Target, a universal stress protein from Burkholderiaceae: MYRKILVALDGSRLSLRAMDEAIQIAKLTHAHVHGVYVLDRAPAFPYTCHYDMAQLEAAFSHLGHASLDEATRALAVAGVDADTELIETKSMTEDIAACLQRCVKRYKPDLVVMGTHGRRGMRRSVFGSVAEQFVRGSTCPVLLVRAKRGKS
Starting binder, a nanobody: QVQLVESGGGVVQPGRSLRLSCAASGSTSNIYDMGWYRQAPGKQRELVASIDLADGKTNYADSVKGRFTISRDNSKNTMYLQMNSLKPEDTAVYYCYAEVERRLGDFTIRRKIYWGQGTQVTVSS

The two are predicted to dock like this:
Amino acid sequence: MYRKILVALDGSRLSLRAMDEAIQIAKLTHAHVHGVYVLDRAPAFPYTCHYDMAQLEAAFSHLGHASLDEATRALAVAGVDADTELIETKSMTEDIAACLQRCVKRYKPDLVVMGTHGRRGMRRSVFGSVAEQFVRGSTCPVLLVRAKRGKS
Amino acid sequence: QVQLVESGGGVVQPGRSLRLSCAASGSTSNIYDMGWYRQAPGKQRELVASIDLADGKTNYADSVKGRFTISRDNSKNTMYLQMNSLKPEDTAVYYCYAEVERRLGDFTIRRKIYWGQGTQVTVSS
């Protein structure tokens, strides 16, 4: 029975549907929900040569607060036992899936819930690269939530 | 860790007032946001009122605007909810909450919500 559910969040509509699924499961199993928002710093690395790390840090902190607020409110409204975490990629070489695996190692969930695509998923594939890479490295059950476009 | 203790709930007639209190103790310097949620039987928790501890900005649910006022006494580390013109639909368990944010190593930000035990408010005709 699932008792510790990790939900991968990125602000996309699909990740919010993933959170709704995790909430419904948590209500049935009385699980704790850990919402993880990954802030991918790779787009910001070109700007580090400007020597204004304090300004970049403030911008990331602001984005982190906004992202956590939305997730925190949804979990609080649902009344499930939950917390949230913003985690940032360590370097240009750490992708989002690897960052999520760092959270998995620390939290030790017995279920991970995520969308099949993230906010960067402009691709026409069945899975986005984050979902594919995360599943390949996962050692616990993963529930993939897909877009509501087909019958399944 | 943050501990929250609510008080002030009870049974009142419609149109009356109650004042809820929430005393915070422990590691209170990291509290980012505080407020009240409520939960009626068979319903989800809903935000009632919140106060941002950095700028003092308050926020209220539409159903309580003009009737409820959230305030804070920094000297006592206590938050209040003044509930005027109470209606039967205000009947619920009221939960004080405090949202804490900590920066951990590795550019990790963890946010956690602490809850009080809840205090029952019953508005009965």

Residues are numbered sequentially along each chain as shown, not by an antibody scheme. The structures and outcomes here are all computed; nothing has been measured at the bench.

The site on the target has three parts. One is a helix face running from H65 through L68, D69 and T72 to A76 and V77. Beside it lies a strand, A82 to E88, where acidic and oily side chains mix. At the far end sits a basic cluster: K90, R102 and R106. In the starting model, the nanobody's CDR3 lies along the strand, with its residues 109 and 111 making backbone hydrogen bonds to L86 and T84, while framework residues such as Y37 and W115 rest on the helix near A76. The starting design is the first reference, and each mutant is compared with the best design so far.

What happens when two CDR3 side chains are trimmed together, R111 to serine and I113 to valine? The R111S/I113V mutant is a poorer predicted binder, so the reference stands. In the reference, R111 forms a salt bridge with the target's D69 and lies against H65 and L68, while I113 touches T72. The mutant's modelled pose is too uncertain to read new contacts from. Serine has no charge to offer D69, which probably matters, but the pair can't be separated here.

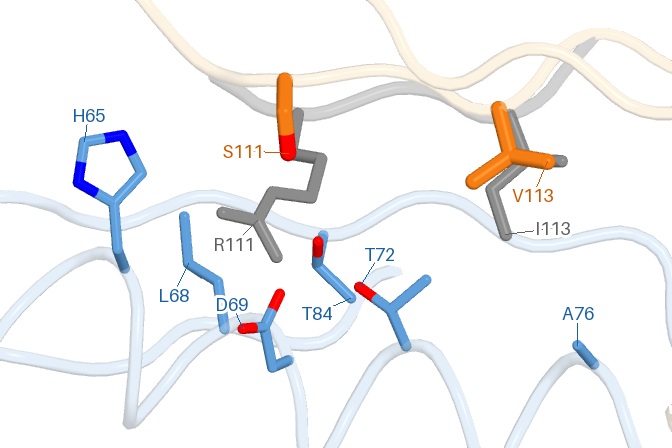
R111S/I113V laid onto the earlier design's pose, with old side chains gray, new ones orange, and the target's H65, L68, D69, T72, A76 and T84 blue. The close-ups each come from a single predicted structure, whose polar contacts are dashed; the discussion ignores those that don't recur across predictions.

Can CDR3 take two prolines, at E101 and I109? Predicted affinity falls for E101P/I109P, and neither swap is kept. E101 hydrogen-bonds to the target's H65, and I109 pairs with L86 through its backbone while its side chain covers the same residue. Proline lacks the backbone N-H that such pairing often uses, and it stiffens the chain, so a disturbed loop is a reasonable inference. The model gives no trustworthy pose to confirm it, or to say which proline does more harm.

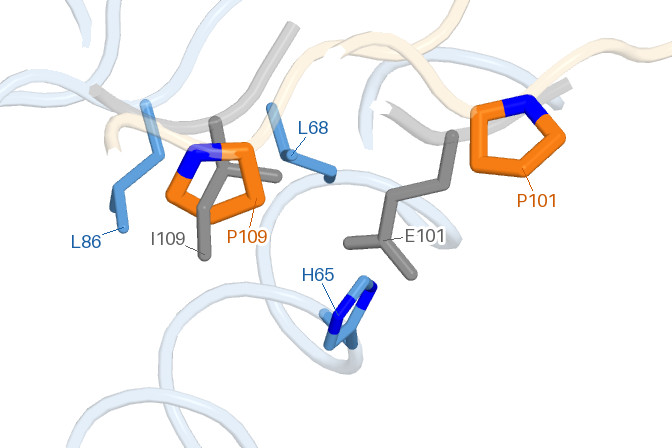
E101P/I109P, with the target's H65, L68 and L86.

K112, near the end of CDR3, lies against the target's D83. Would an aromatic ring do as well there? K112Y is expected to hurt, and the reference stays as it was. Lysine is positive and D83 negative, whereas tyrosine is neutral, so a lost attraction is the likely reason. Again, the mutant's pose is too unsure to show what tyrosine does instead.

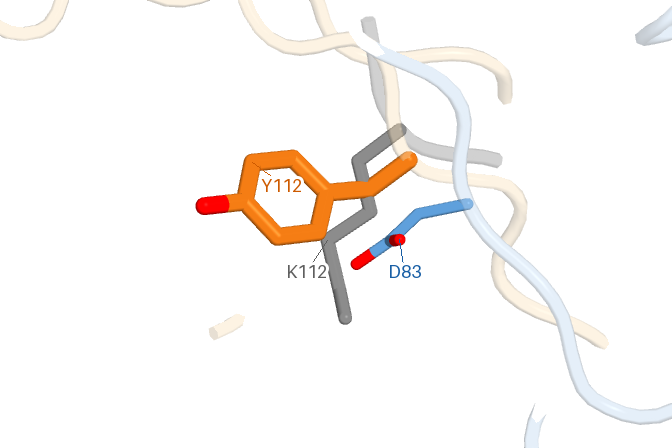
K112Y, with the target's D83.

How much can one methyl group matter? T108S, in the middle of CDR3, removes just that, and the mutant is predicted to be a far better binder. It becomes the new reference. T108 only rests against the target's E85; S108 hydrogen-bonds to E85 and also reaches I87. The smaller side chain may simply fit closer to the strand while keeping its hydroxyl. Elsewhere, R110 is no longer crowded against the like-charged R106, and Y37 lets go of V77.

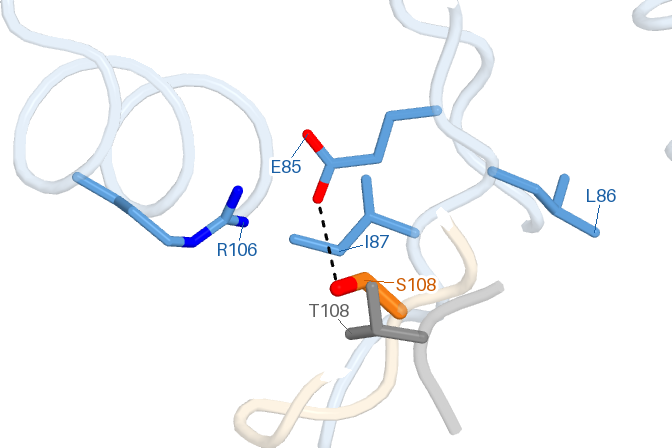
T108S, with the target's E85, L86, I87 and R106.

L104, also in CDR3, sits at the edge of the site near the target's E85 and R106. What does a swap to tyrosine do? L104Y is predicted to stabilize the complex, and it is carried forward. The gain is hard to pin on the new side chain, because Y104 makes no lasting contact of its own. Its neighbors change instead: D106 now forms a salt bridge with R106, and R110 forms one with E85. Why tyrosine should favor that arrangement isn't clear from the contacts.

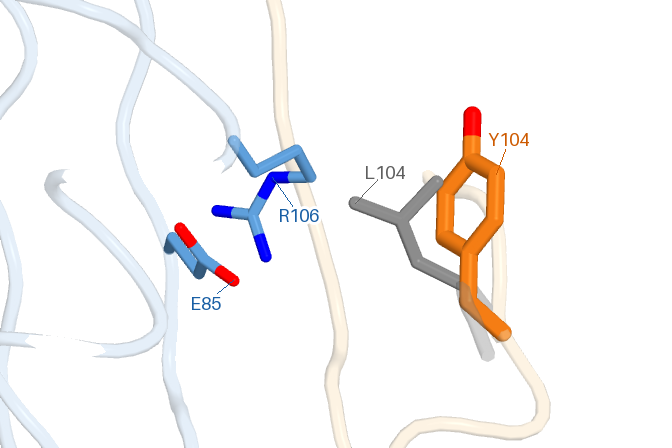
L104Y, with the target's E85 and R106.

Does T28I, a polar-to-oily swap in CDR1, change anything? Predicted affinity is about the same, and the reference is unchanged. Neither T28 nor I28 touches the target, which fits the flat result.

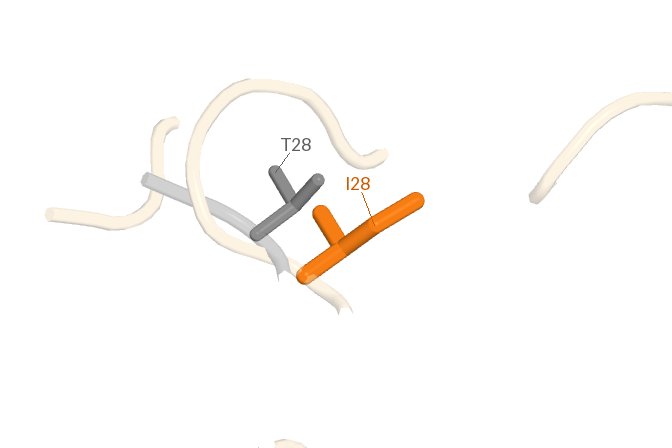
T28I, with no target residue close enough to be drawn.

What if R111 becomes serine again, this time with I113 left alone? R111S is predicted to destabilize the complex badly, and it is dropped. The backbone hydrogen bond to the target's T84 survives, but the salt bridge with D69 and the contact with H65 disappear. Framework residue R45 also loses its hold on V77. Since the backbone bond is still there, the missing charge and length of arginine are the likeliest cause.

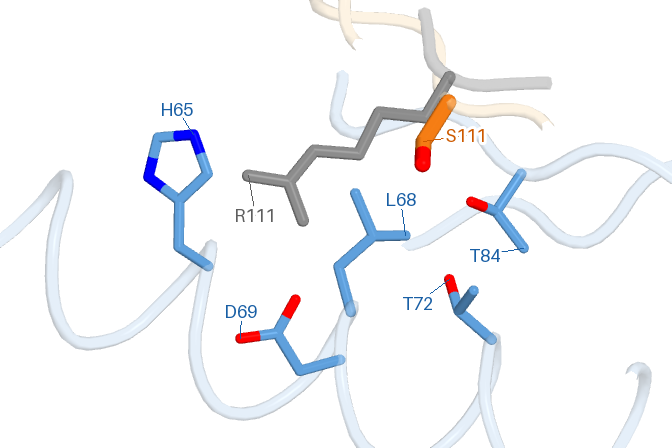
R111S, with the target's H65, L68, D69, T72 and T84.

Could F107 become lysine while R111 becomes asparagine, which is polar but uncharged? F107K/R111N is a far poorer predicted binder, and the reference holds. N111, like serine before it, keeps the backbone bond to T84 and loses the salt bridge with D69. K107 keeps its backbone bond to the target's E88 but comes close to R41, another positive charge. Both changes look unfavorable on charge, though the pair doesn't show how the damage divides.

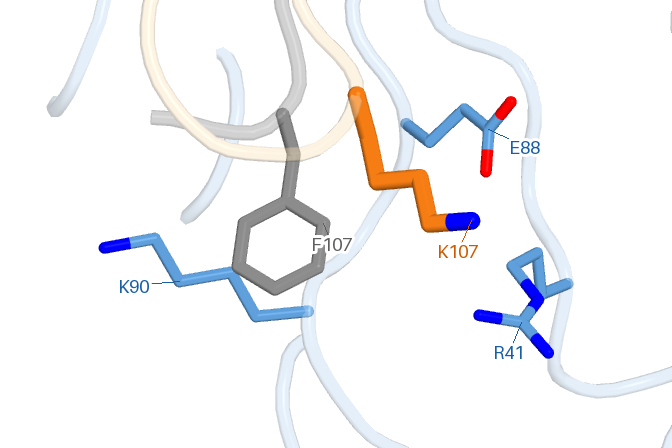
The F107K half of F107K/R111N, with the target's R41, E88 and K90.

CDR2 has played no part so far. What if its D52 turns into arginine while I113 in CDR3 becomes leucine? D52R/I113L is a better predicted binder and becomes the new reference. D52 has no steady partner, whereas R52 forms a salt bridge with the target's D69, a sensible match of opposite charges. L113 stays against T72, just as isoleucine did. E99 also picks up a hydrogen bond to T72. R52 offers the clearest new contact, but the two swaps arrive together, so neither earns the credit alone.

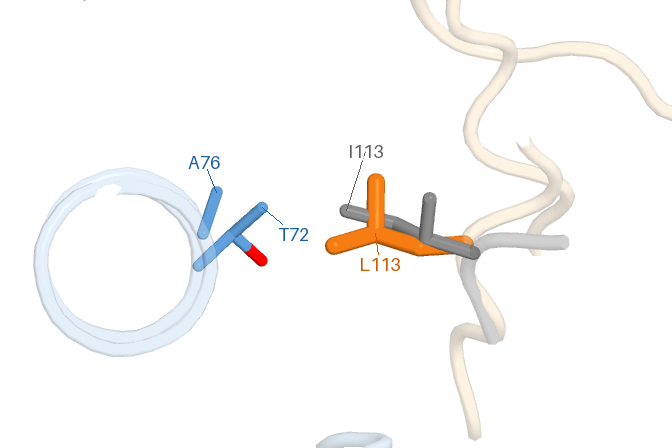
The I113L half of D52R/I113L, with the target's T72 and A76.

Y32 in CDR1 hydrogen-bonds to that same D69. Does Y32L, which removes the hydroxyl and the ring, make a difference? Predicted affinity barely moves, and the reference stays. L32 makes no steady contact, and E99 loses its grip on T72. The contacts don't explain why so little follows; perhaps D69 is already well served by R52 and R111.

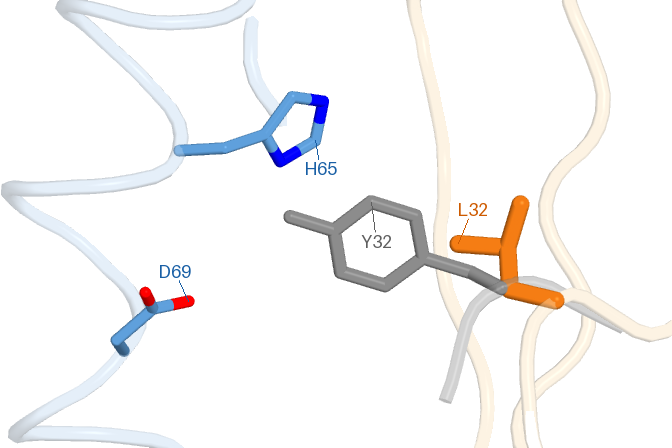
Y32L, with the target's H65 and D69.

Now two CDR3 residues become aspartate: E99, which sits near the target's D69 and T72, and F107, beside E88 and K90. Is E99D/F107D an improvement? It is predicted to bind about as well as the reference, which therefore remains. D107 gains salt bridges with K90 and R102, yet its neighbor D106 gives up its own bonds to R102 and R106. That looks like a trade of one acid for another. The shorter D99 hardly reaches T72.

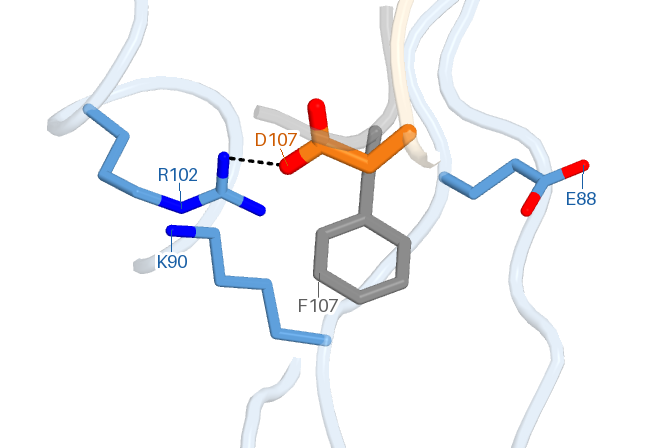
The F107D half of E99D/F107D, with the target's K90, E88 and R102.

What if E99D is paired instead with M34V, a trim in CDR1? M34V/E99D is level with the reference too, and isn't adopted. Residue 34 doesn't touch the target in either form. D99 again loses most of its contact with T72, while Y32 settles against D69, and these small shifts may offset each other.

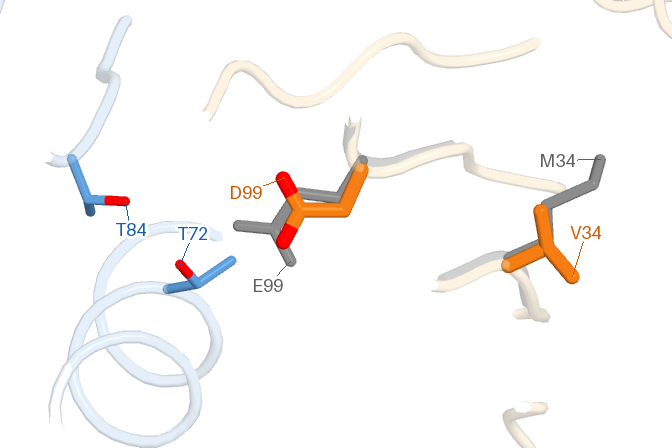
M34V/E99D, with the target's T72 and T84.

D106 and R110 both work through charge in the reference, D106 with the target's R106 and R110 with E85. Can glutamine and tryptophan replace them? D106Q/R110W is expected to hurt, and the reference is kept. Q106 has no steady contact, and W110 turns to D83, where it forms a hydrogen bond. Two neutral side chains in place of two charged ones give up both salt bridges, a plausible reason for the drop, though the share of each is unknown.

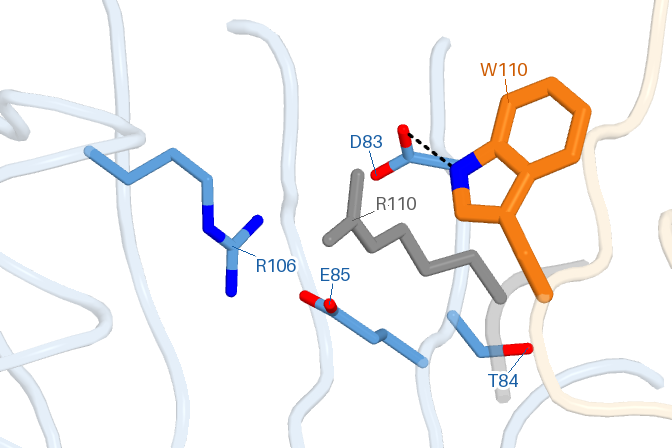
The R110W half of D106Q/R110W, with the target's D83, T84, E85 and R106.

What do T28I, M34V, E99D and F107D do when all four are combined? T28I/M34V/E99D/F107D is a better predicted binder, and all four swaps are carried forward. D107 now forms salt bridges with K90, R102 and R106 together, and Y104 finally settles against E85 and R106. D106 again loses its bonds to the basic cluster. D107's charge is the most visible gain, but E99D/F107D alone was level, so the benefit belongs to the combination.

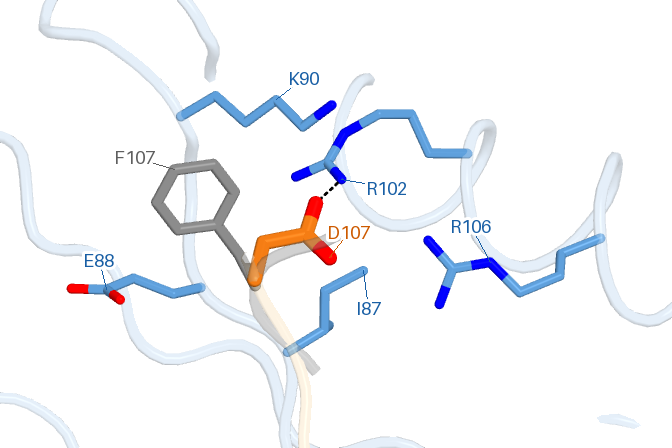
The F107D part of T28I/M34V/E99D/F107D, with the target's I87, E88, K90, R102 and R106.

How much does the new reference depend on D107? D107G removes the side chain, and predicted affinity falls, so D107 stays. G107 has no steady contact, and the three salt bridges go with the carboxylate. D106 recovers its salt bridge with R106, but evidently that isn't enough. In this background, at least, the acid at 107 appears to earn its place.

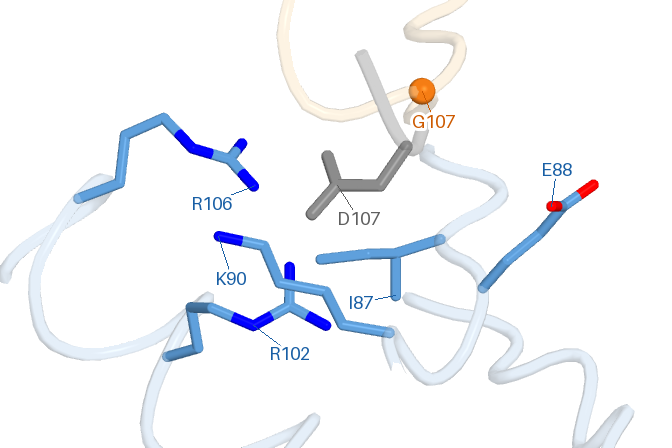
D107G, with the target's I87, E88, K90, R102 and R106.

The best design is therefore the four-swap mutant, which also carries T108S, L104Y, D52R and I113L, and is predicted to bind far better than the starting nanobody: QVQLVESGGGVVQPGRSLRLSCAASGSISNIYDVGWYRQAPGKQRELVASIRLADGKTNYADSVKGRFTISRDNSKNTMYLQMNSLKPEDTAVYYCYADVERRYGDDSIRRKLYWGQGTQVTVSS

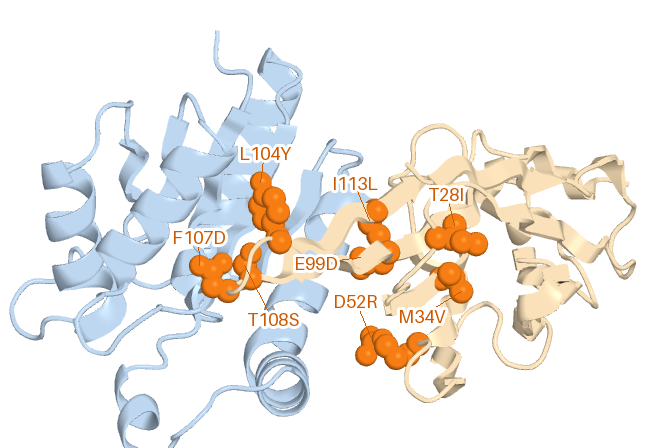
The whole final complex, with the target pale blue, the binder pale orange, and the side chains that differ from the start shown as orange spheres.

What does this target want from a binder? The predictions favor a CDR3 that lies along the 82–88 strand and matches the charges around it. Position 111 is the firmest lesson: it wants arginine, long and positive, for D69, and every serine or asparagine tried there ranks worse. Position 107 suits an acid facing K90, R102 and R106; glycine costs affinity, and lysine fares badly in a pair. Position 108 wants something small with a hydroxyl, as serine beside E85 shows.

Position 112 favors lysine, near D81 and D83, over tyrosine. At 104 tyrosine beats leucine, for reasons still unclear. Arginine at 52 and leucine at 113 are promising but were only tested together. Positions 106 and 110 probably benefit from charge, on the evidence of one double mutant. Residues 28, 32 and 34 seem forgiving, though 34 was never changed alone.

The things to avoid are neutral side chains opposite D69, positive ones at 107, and, more tentatively, prolines in the stretch of CDR3 that pairs with the strand.